Picture a small helical protein of 77 residues lying across one face of a DNA-binding transcriptional regulator of the MarR family, from Streptomyces. Two of the binder's helices do the touching, and the target answers with parts of its helices, strands and loops.

The target's sequence: MTGTSHGEVVREVRTGPADDRTQSCATDRWDALDRLHRRVQGTVERRLREETGFGLSEVQALRYVGRSSVPGAGAEPLRLGDVANGLGLSQSATSRLMARLRRQGLIISSVVDHDRRGVQVLLTPAGHAALRRTASRYEQVVRDAVRDLGSQDADPLLRHLLLGESDARVVIR
The starting design's sequence: MTYIEMLKEFLKKILDILENSKDPEEKEEAIEDFRFAAANTVYYLYKENKDKGGKLSPEAKKLLKVFLKAKKAAAKQ

This is the structural model for those sequences.
Amino acid sequence: MTGTSHGEVVREVRTGPADDRTQSCATDRWDALDRLHRRVQGTVERRLREETGFGLSEVQALRYVGRSSVPGAGAEPLRLGDVANGLGLSQSATSRLMARLRRQGLIISSVVDHDRRGVQVLLTPAGHAALRRTASRYEQVVRDAVRDLGSQDADPLLRHLLLGESDARVVIR
Amino acid sequence: MTYIEMLKEFLKKILDILENSKDPEEKEEAIEDFRFAAANTVYYLYKENKDKGGKLSPEAKKLLKVFLKAKKAAAKQ
Repeated sequence: MTGTSHGEVVREVRTGPADDRTQSCATDRWDALDRLHRRVQGTVERRLREETGFGLSEVQALRYVGRSSVPGAGAEPLRLGDVANGLGLSQSATSRLMARLRRQGLIISSVVDHDRRGVQVLLTPAGHAALRRTASRYEQVVRDAVRDLGSQDADPLLRHLLLGESDARVVIR
Repeated sequence: MTYIEMLKEFLKKILDILENSKDPEEKEEAIEDFRFAAANTVYYLYKENKDKGGKLSPEAKKLLKVFLKAKKAAAKQ
């Protein structure tokens, strides 16, 4: 099973049990995804810090908590474990991030006595204001960083995913 | 500062803007801030009322009073 050719501009088609000329191998696809992700993330991180004073993880956490912890009748409060799962971070990384946001006065954690499922997370009014100030900047920064990828350097499938464009020549054999 | 105190002070600020500001953008922002504050105030008062058998603490009563004033001011916009 093959993908895009390696080290050459020529695309190759594989035609045997071990043939991978028409498709990049999983490692090549992973490397491309990882490189693309690093480029986008680096640009977004730098611009967010310059324009808002917050890092990418901080903005993403505020967005997640803000969307997930809007209370209503019968709604369950957002818990620390839910934050880790929702952000795709380890428990330890999430704990450190939440501690930093608490020190900044942007979130609080409170104990849910009768529920016994532990601690819940809420935005403070300051956290809400920070989220409001950063929302349009985050969207713009991400949109600009993705647009600046240029079509020539990005895998067509990744470009479709990130840009929402339909590439006319995504060929899978 | 407790979360009740944070909400109460935030609602006072919202109320002041809604009653006294002449800037339409500032008022629109205050209405968005009120939506956040309202959701959290209702949740917290519901939780305290349930936990304390239908009775609100003096602090919760003060929060409720400010909330109702801000709600009236927001409805007039």

On the binder's first helix, Tyr3 packs on the target's Ile108 and Leu122 and hydrogen-bonds to the backbone of its Leu123. Met6 and Phe10 sit further along, over the target's Pro125 and its neighbours. On the second helix, Glu29 and Asp33 form salt bridges with the target's Arg132, Phe36 covers a patch from Leu123 to His128, and Asn40 and Tyr43 reach its Pro71. Everything I say about binding comes from a model's prediction of the structure; none of it has been measured at the bench. Each mutant is built on the running best, so pause before each outcome and make your own guess.

The first mutant carries p.Phe36Gln and p.Tyr43Val, both on the second helix. Phe36 packs on the target's Leu123, Thr124, Pro125 and His128, while Tyr43 packs on its Pro71 and hydrogen-bonds to its Gln120. Where these substitutions are made, this binder's affinity is predicted to slip a long way, and neither is kept. The model no longer settles on a docked arrangement, so there are no new contacts to read. Probably the loss of two aromatic rings matters, though the pair can't be separated.

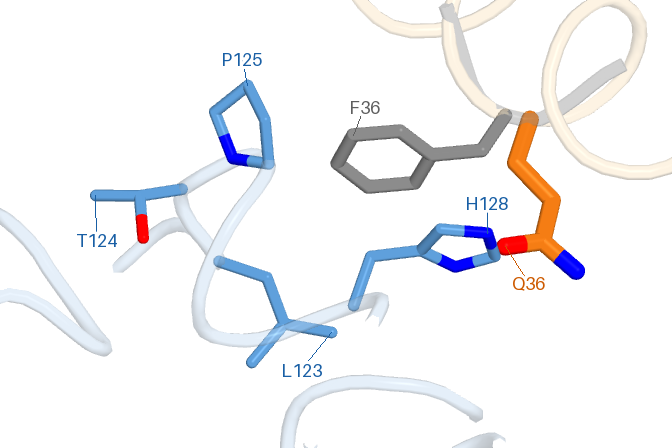
The substitution p.Phe36Gln laid onto the earlier pose, with the old side chain in gray, the new one in orange and the target's Leu123, Thr124, Pro125 and His128 in blue. Here and below, any dashes link polar atoms that lie close in one sampled model; the description keeps to bonds found in a majority of the models.

The next mutant combines p.Met6Gln, p.Ile31Leu and p.Ala39Phe. Met6 packs on the target's Thr124 and Pro125, Ile31 has no steady contact, and Ala39 only grazes Pro71 of the target. With these substitutions, the affinity of the binder for the target is predicted to rise, and all three are carried forward. Gln6 keeps both of Met6's contacts, and Phe39 now packs on the target's Ser69, Pro71 and Ala75. Tyr43 moves from the target's Pro71 to its Pro77. The larger ring at 39 is the likeliest contributor, but nothing here isolates it.

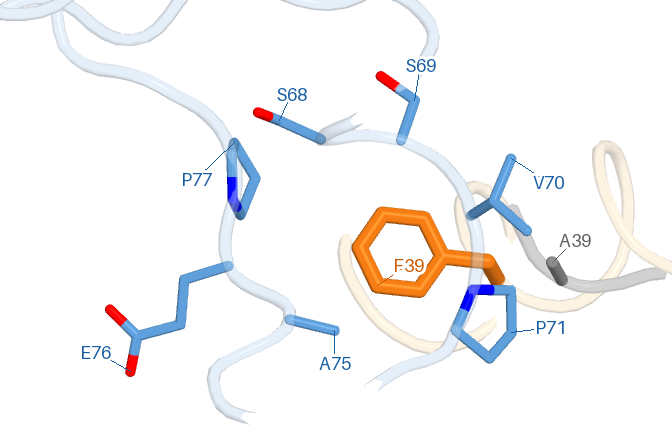
The substitution p.Ala39Phe beside the target's Ser69, Pro71 and Ala75.

Now p.Phe39Ile and p.Asn40Ser, neighbours on the second helix. Phe39 has the contacts we've just seen, and Asn40 lightly touches the target's Ser69, Leu122 and Leu123. If the binder undergoes these substitutions, its complex with the target is predicted to form far less readily, so the running best stands. Ile39 holds on to the target's Pro71 alone, and Ser40 finds nothing steady. Both new side chains are smaller, which may be why the surface is less well covered.

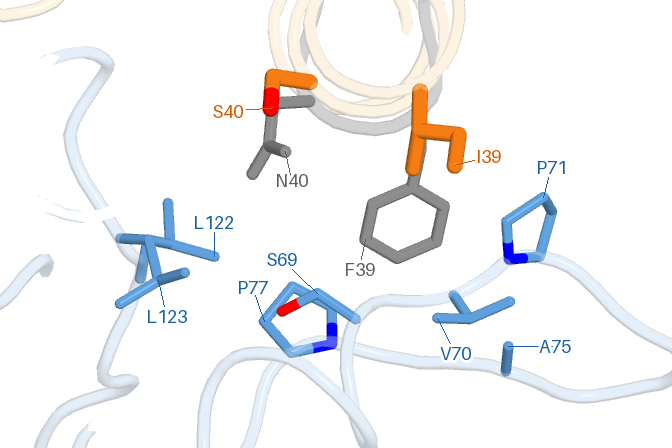
The substitutions p.Phe39Ile and p.Asn40Ser near the target's Ser69, Pro71, Leu122 and Leu123.

This mutant has p.Tyr3Trp, p.Phe10Tyr and p.Phe39Met. Tyr3 packs on the target's Ile108, Leu122 and Thr124 and hydrogen-bonds to the backbone of Leu123; Phe10 packs on its Pro125 and His128; Phe39 sits on its Ser69, Pro71 and Ala75. The predicted effect of the three substitutions on binding, judged against the running best, is a large reduction, and all are dropped. No dependable placement comes out of the model. Methionine gives up the ring at 39, which may contribute, but with three changes at once the blame can't be assigned.

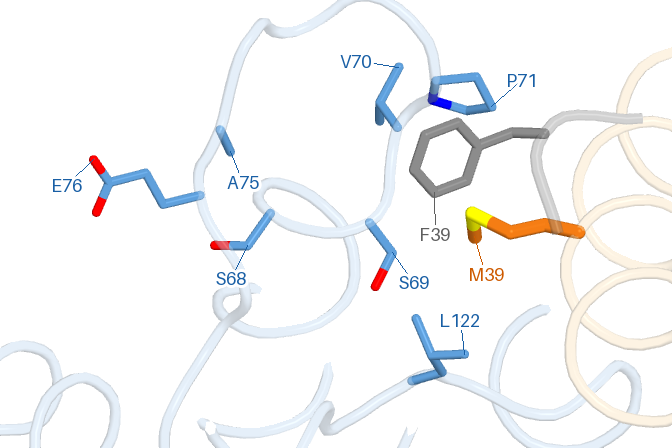
The substitution p.Phe39Met near the target's Ser69, Pro71 and Ala75.

Next come p.Tyr43Arg and p.Tyr44Leu. Tyr43 packs on the target's Pro77 and Gln120, with a hydrogen bond to Gln120, and Tyr44 just brushes its Leu122. Where these substitutions are made, this binder's affinity is predicted to climb, and both join the running best. Arg43 hydrogen-bonds to the backbone of the target's Ser68 and still packs on Pro77. Asn40 gains a hydrogen bond to the backbone of the target's Ser69, although Phe39 lets go of Ala75. A long, polar arginine plausibly suits exposed loop backbone, while Leu44 touches nothing steadily.

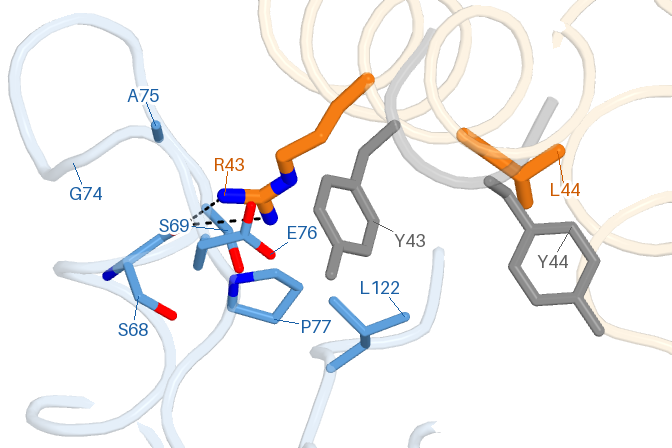
The substitutions p.Tyr43Arg and p.Tyr44Leu beside the target's Ser68, Pro77 and Leu122.

Here the substitutions are p.Phe36Asn and p.Arg43His. Phe36 now packs on the target's Ser69 as well as Leu123, Thr124, Pro125 and His128, and Arg43 has the contacts just described. With both in place, the affinity of the binder for the target is predicted to fall steeply; neither is kept. The docked arrangement is lost from the prediction. Asparagine is small and polar where a ring had covered a largely greasy patch, a reasonable suspect, but the change at 43 comes with it.

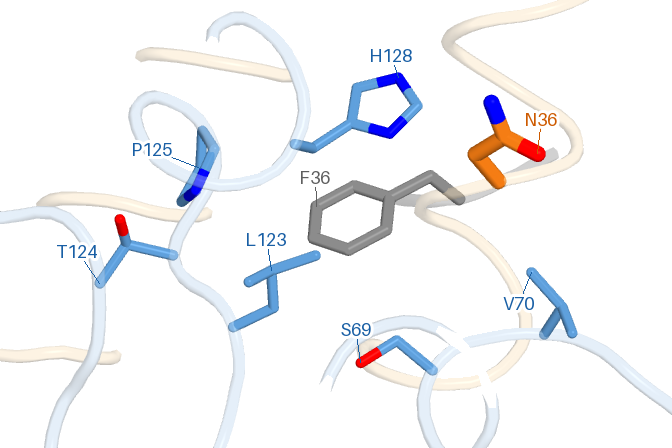
The substitution p.Phe36Asn laid onto the earlier pose, near the target's Ser69, Leu123, Pro125 and His128.

Another mutant, with p.Asp33His, p.Phe36Gln and p.Phe39Ala. Asp33 hydrogen-bonds to the target's His128 and forms a salt bridge with its Arg132; Phe36 keeps its broad patch; Phe39 packs on the target's Ser69, Val70 and Pro71. If the binder undergoes these substitutions, its complex with the target is predicted to form far less readily, and the running best is unchanged. The model offers no trustworthy pose. One negative charge and two rings disappear together, so the loss is unsurprising but can't be divided among them.

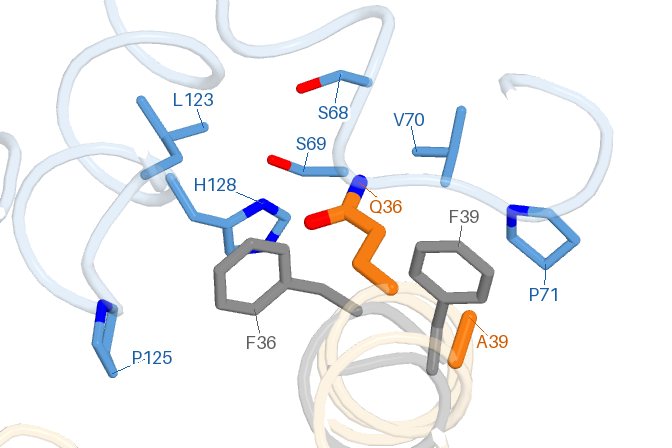
The substitutions p.Phe36Gln and p.Phe39Ala laid onto the earlier pose, near the target's Ser69, Pro71, Leu123 and His128.

Then p.Phe10Thr on the first helix and p.Glu29Tyr on the second. Phe10 packs on the target's Pro125 and His128, and Glu29 packs on its Arg132 with a salt bridge. The predicted effect of these substitutions on binding, judged against the running best, is a reduction, plain rather than drastic, and they're set aside. Thr10 keeps Pro125 but loses His128; Tyr29 still lies on Arg132. Tyrosine has no negative charge to pair with that arginine, which probably costs something, as may the smaller side chain at 10.

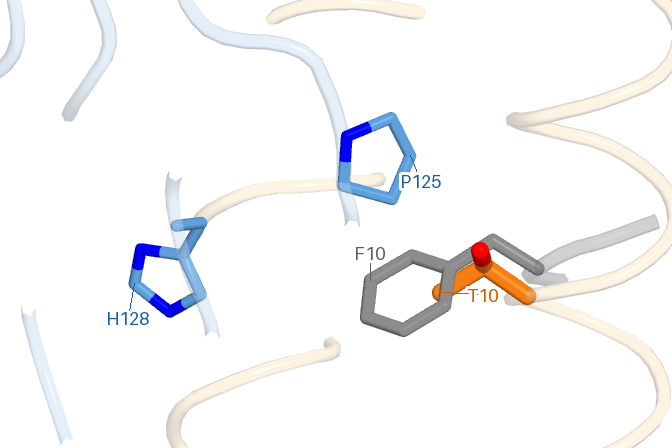
The substitution p.Phe10Thr beside the target's Pro125 and His128.

Consider p.Tyr3Phe, p.Leu7Phe and p.Arg43Asp. Tyr3 has its packing and its hydrogen bond to the backbone of the target's Leu123, Leu7 skims Pro125, and Arg43 bonds to the backbone of Ser68 and packs on Pro77. Where these substitutions are made, this binder's affinity is predicted to slip severely, and none is retained. Again the model can't place the binder with any assurance. Phenylalanine lacks the hydroxyl of tyrosine, so that hydrogen bond can't be kept, a possible part of the loss alongside the reversed charge at 43.

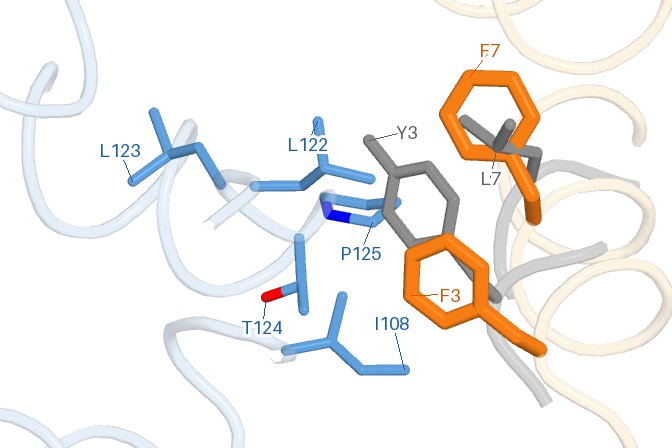
The substitutions p.Tyr3Phe and p.Leu7Phe laid onto the earlier pose, near the target's Ile108, Leu122, Leu123 and Pro125.

The following mutant stays on the first helix with p.Tyr3Glu and p.Gln6Phe. Tyr3 is as before, and Gln6 packs on the target's Thr124 and Pro125. With these substitutions, the affinity of the binder for the target is predicted to fall heavily, so the running best keeps Tyr3 and Gln6. No settled interface remains to inspect. Glutamate puts a charge against the target's Ile108 and Leu122, both greasy, which is a likely problem, though the share due to Phe6 is unknown.

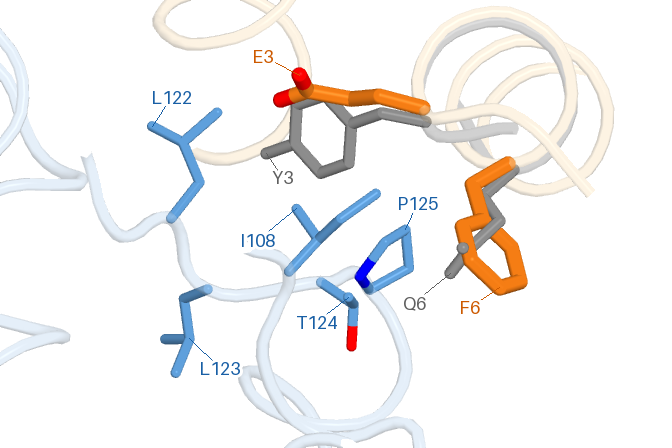
The substitutions p.Tyr3Glu and p.Gln6Phe laid onto the earlier pose, near the target's Ile108, Leu122, Thr124 and Pro125.

Now p.Phe10Trp, p.Arg43Lys and p.Lys47Leu. Phe10 and Arg43 have their usual contacts, and Lys47 has no steady one. If the binder undergoes these substitutions, its complex with the target is predicted to form far less readily, and all three are discarded. Yet much of the interface survives: Trp10 still packs on the target's Pro125 and His128, and Lys43 still bonds to the backbone of Ser68, but without Pro77. Leu47 grazes Ala75 and Gln120. Elsewhere, Gln6 loses Thr124, and Phe36 loses Thr124 and Pro125. These modest losses don't fully explain so large a drop.

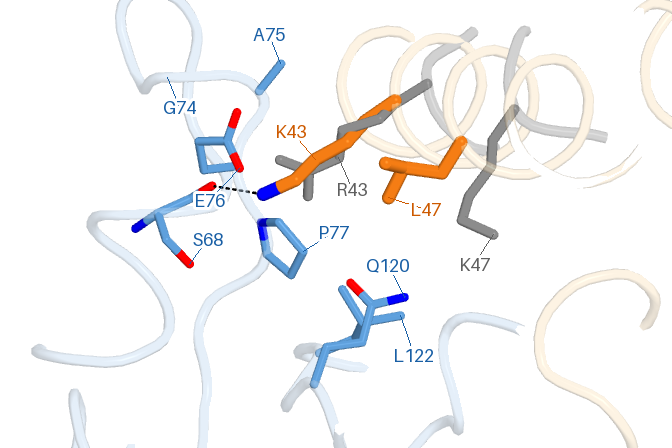
The substitutions p.Arg43Lys and p.Lys47Leu near the target's Ser68, Ala75, Pro77 and Gln120.

This one brings together p.Leu7Val, p.Asp33Tyr and p.Phe39Ile. Leu7 skims the target's Pro125, Asp33 engages His128 and Arg132, and Phe39 packs on Ser69, Val70 and Pro71. The predicted effect of these substitutions on binding, judged against the running best, is a large reduction, and nothing is carried forward. The prediction gives no reliable docking. Tyrosine can't replace aspartate's negative charge opposite the target's Arg132, a plausible cause, but only one of three candidates.

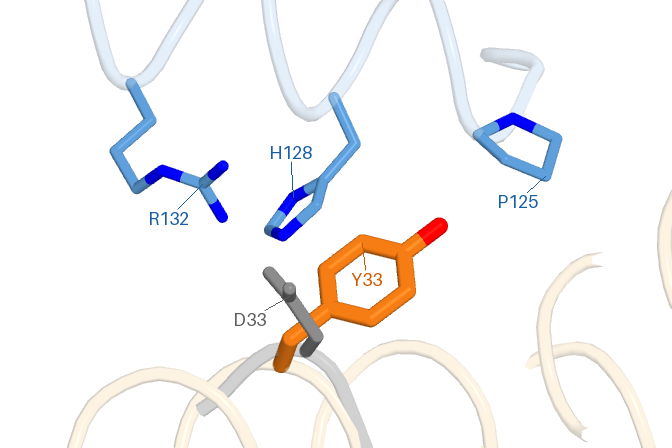
The substitution p.Asp33Tyr laid onto the earlier pose, near the target's Pro125, His128 and Arg132.

Next, p.Phe10Tyr, p.Phe36Leu and p.Lys47Ile. Phe10 packs on the target's Pro125 and His128, Phe36 on the stretch from Leu123 to His128 and on Ser69, and Lys47 on nothing steady. Where these substitutions are made, this binder's affinity is predicted to slip far down, and the running best stays put. The binder's position becomes uncertain in the model. Leucine is greasy but has no ring, so greasiness alone may not be enough at 36; the other two changes leave that open.

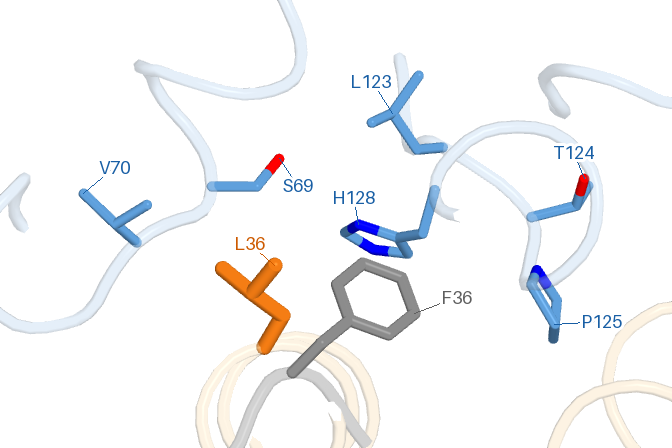
The substitution p.Phe36Leu near the target's Ser69, Leu123, Pro125 and His128.

Here we have p.Phe36Trp, p.Phe39Tyr and p.Asn40Met. The two phenylalanines pack as before, and Asn40 hydrogen-bonds to the backbone of the target's Ser69. With these substitutions, the affinity of the binder for the target is predicted to stay about where it was, so they aren't adopted. Trp36 keeps Leu123, Thr124, Pro125 and His128, Tyr39 keeps Ser69 and Pro71, and Met40 trades its hydrogen bond for packing on Leu122. Asp33 now packs on Arg132, while Tyr3 loses Leu122 and Gln6 loses Thr124. Both rings are replaced by rings, and gains may simply offset losses.

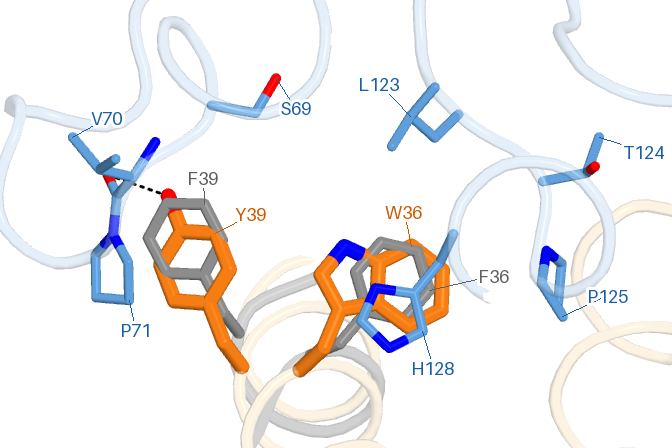
The substitutions p.Phe36Trp and p.Phe39Tyr near the target's Ser69, Pro71, Leu123 and His128.

Another mutant has p.Leu7Tyr, p.Phe36Met and p.Phe39Tyr. Leu7 skims the target's Pro125, and the phenylalanines hold their patches. If the binder undergoes these substitutions, its complex with the target is predicted to form far less readily, and none is kept. No firm pose emerges. Since Tyr39 has just appeared in a mutant that held level, suspicion leans towards Met36, which lacks a ring, or Tyr7, but the contacts can't decide it.

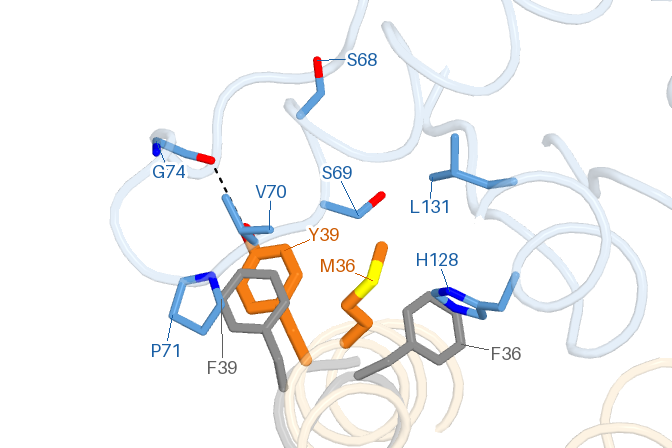
The substitutions p.Phe39Tyr and p.Phe36Met near the target's Ser69, Val70, Pro71 and His128.

On the first helix, p.Leu7Met and p.Phe10Leu come as a pair. Leu7 skims the target's Pro125, and Phe10 packs on that proline and on His128. The predicted effect of these substitutions on binding, judged against the running best, is a reduction, clear but not extreme, and both are dropped. Met7 now packs on Pro125, and Leu10 keeps Pro125 but loses His128. Further away, Arg43 loses Pro77. Losing the ring at 10 probably outweighs the small gain at 7.

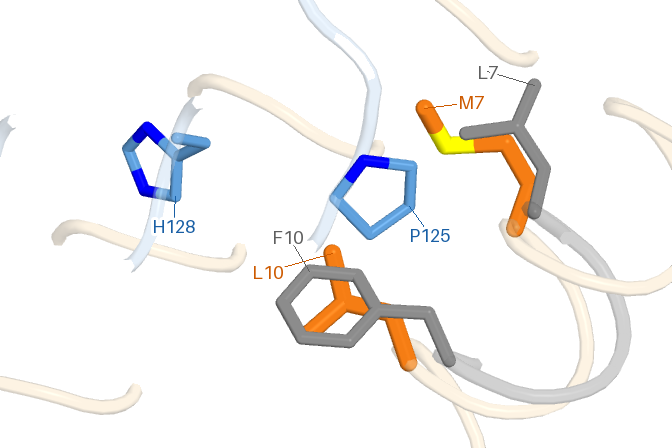
The substitutions p.Phe10Leu and p.Leu7Met beside the target's Pro125 and His128.

Now p.Met1Pro, p.Phe36Trp and p.Lys47Gln. Met1 and Lys47 have no steady contact with the target, and Phe36 packs on Ser69, Leu123, Thr124, Pro125 and His128. Where these substitutions are made, this binder's affinity is predicted to climb, and all three are carried forward. Trp36 keeps every one of those contacts and adds a hydrogen bond to the backbone of Ser69. Gln47 brushes Pro77, Val112 and Gln120, Tyr3 packs on Leu123, and Asp51 hydrogen-bonds to His114. Tryptophan offers both a large ring and a polar group, which may suit this spot, though its two companions share the result.

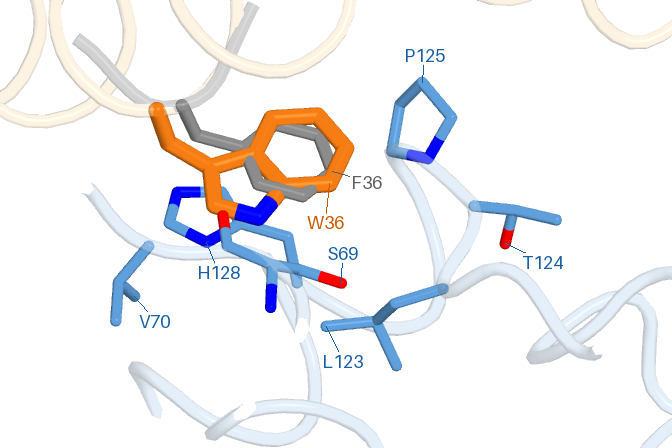
The substitution p.Phe36Trp near the target's Ser69, Leu123, Thr124, Pro125 and His128.

That mutant is the best overall, and it is predicted to bind far better than the starting design. It carries Pro1, Gln6, Leu31, Phe39, Arg43, Leu44, Trp36 and Gln47.

The final design's sequence: PTYIEQLKEFLKKILDILENSKDPEEKEEALEDFRWAAFNTVRLLYQENKDKGGKLSPEAKKLLKVFLKAKKAAAKQ

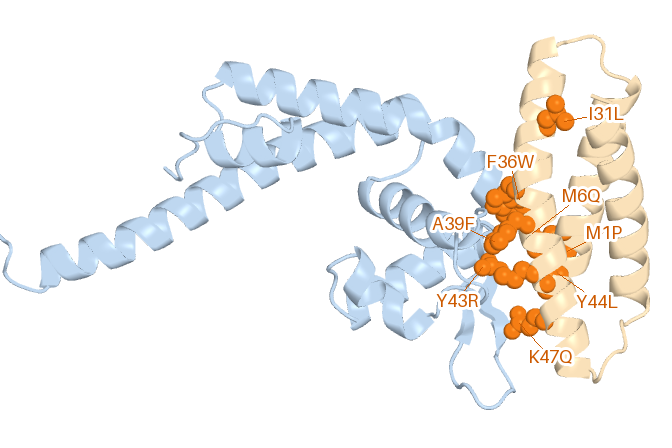
The whole final complex, with the target in pale blue, the binder in pale orange and the side chains that differ from the start as orange spheres.

So what does this target want from a binder? The predictions favor a broad ring at 36, over the target's Leu123 to His128: phenylalanine and tryptophan both serve, while every mutant with glutamine, asparagine, leucine or methionine there loses badly, always in company. Position 39 also favors a ring against Ser69 and Pro71. Phenylalanine is the safer choice, since tyrosine has a mixed history, and alanine, isoleucine and methionine appear only in losses.

On the first helix, keep Tyr3 for its packing and its hydrogen bond to the backbone of Leu123, and Phe10 for Pro125 and His128; no mutant that changes either one gains. Gln6 works well, and Leu7 is best left alone. Opposite the target's Arg132, hold the negative charges of Glu29 and Asp33. At 43, arginine reaches the loop backbone, and valine, histidine, aspartate and lysine all turn up in losing mutants. Asn40 helps through the backbone of Ser69, but it may be replaceable, since methionine appears in a mutant that holds level. Avoid greasy residues at 47, where leucine and isoleucine come with losses and glutamine with a gain. And watch Asp51: it bonds to the target's His114 but sits close to the like charge of Asp113. Most of these substitutions travel in groups, so treat each lesson as a strong hint and test it alone.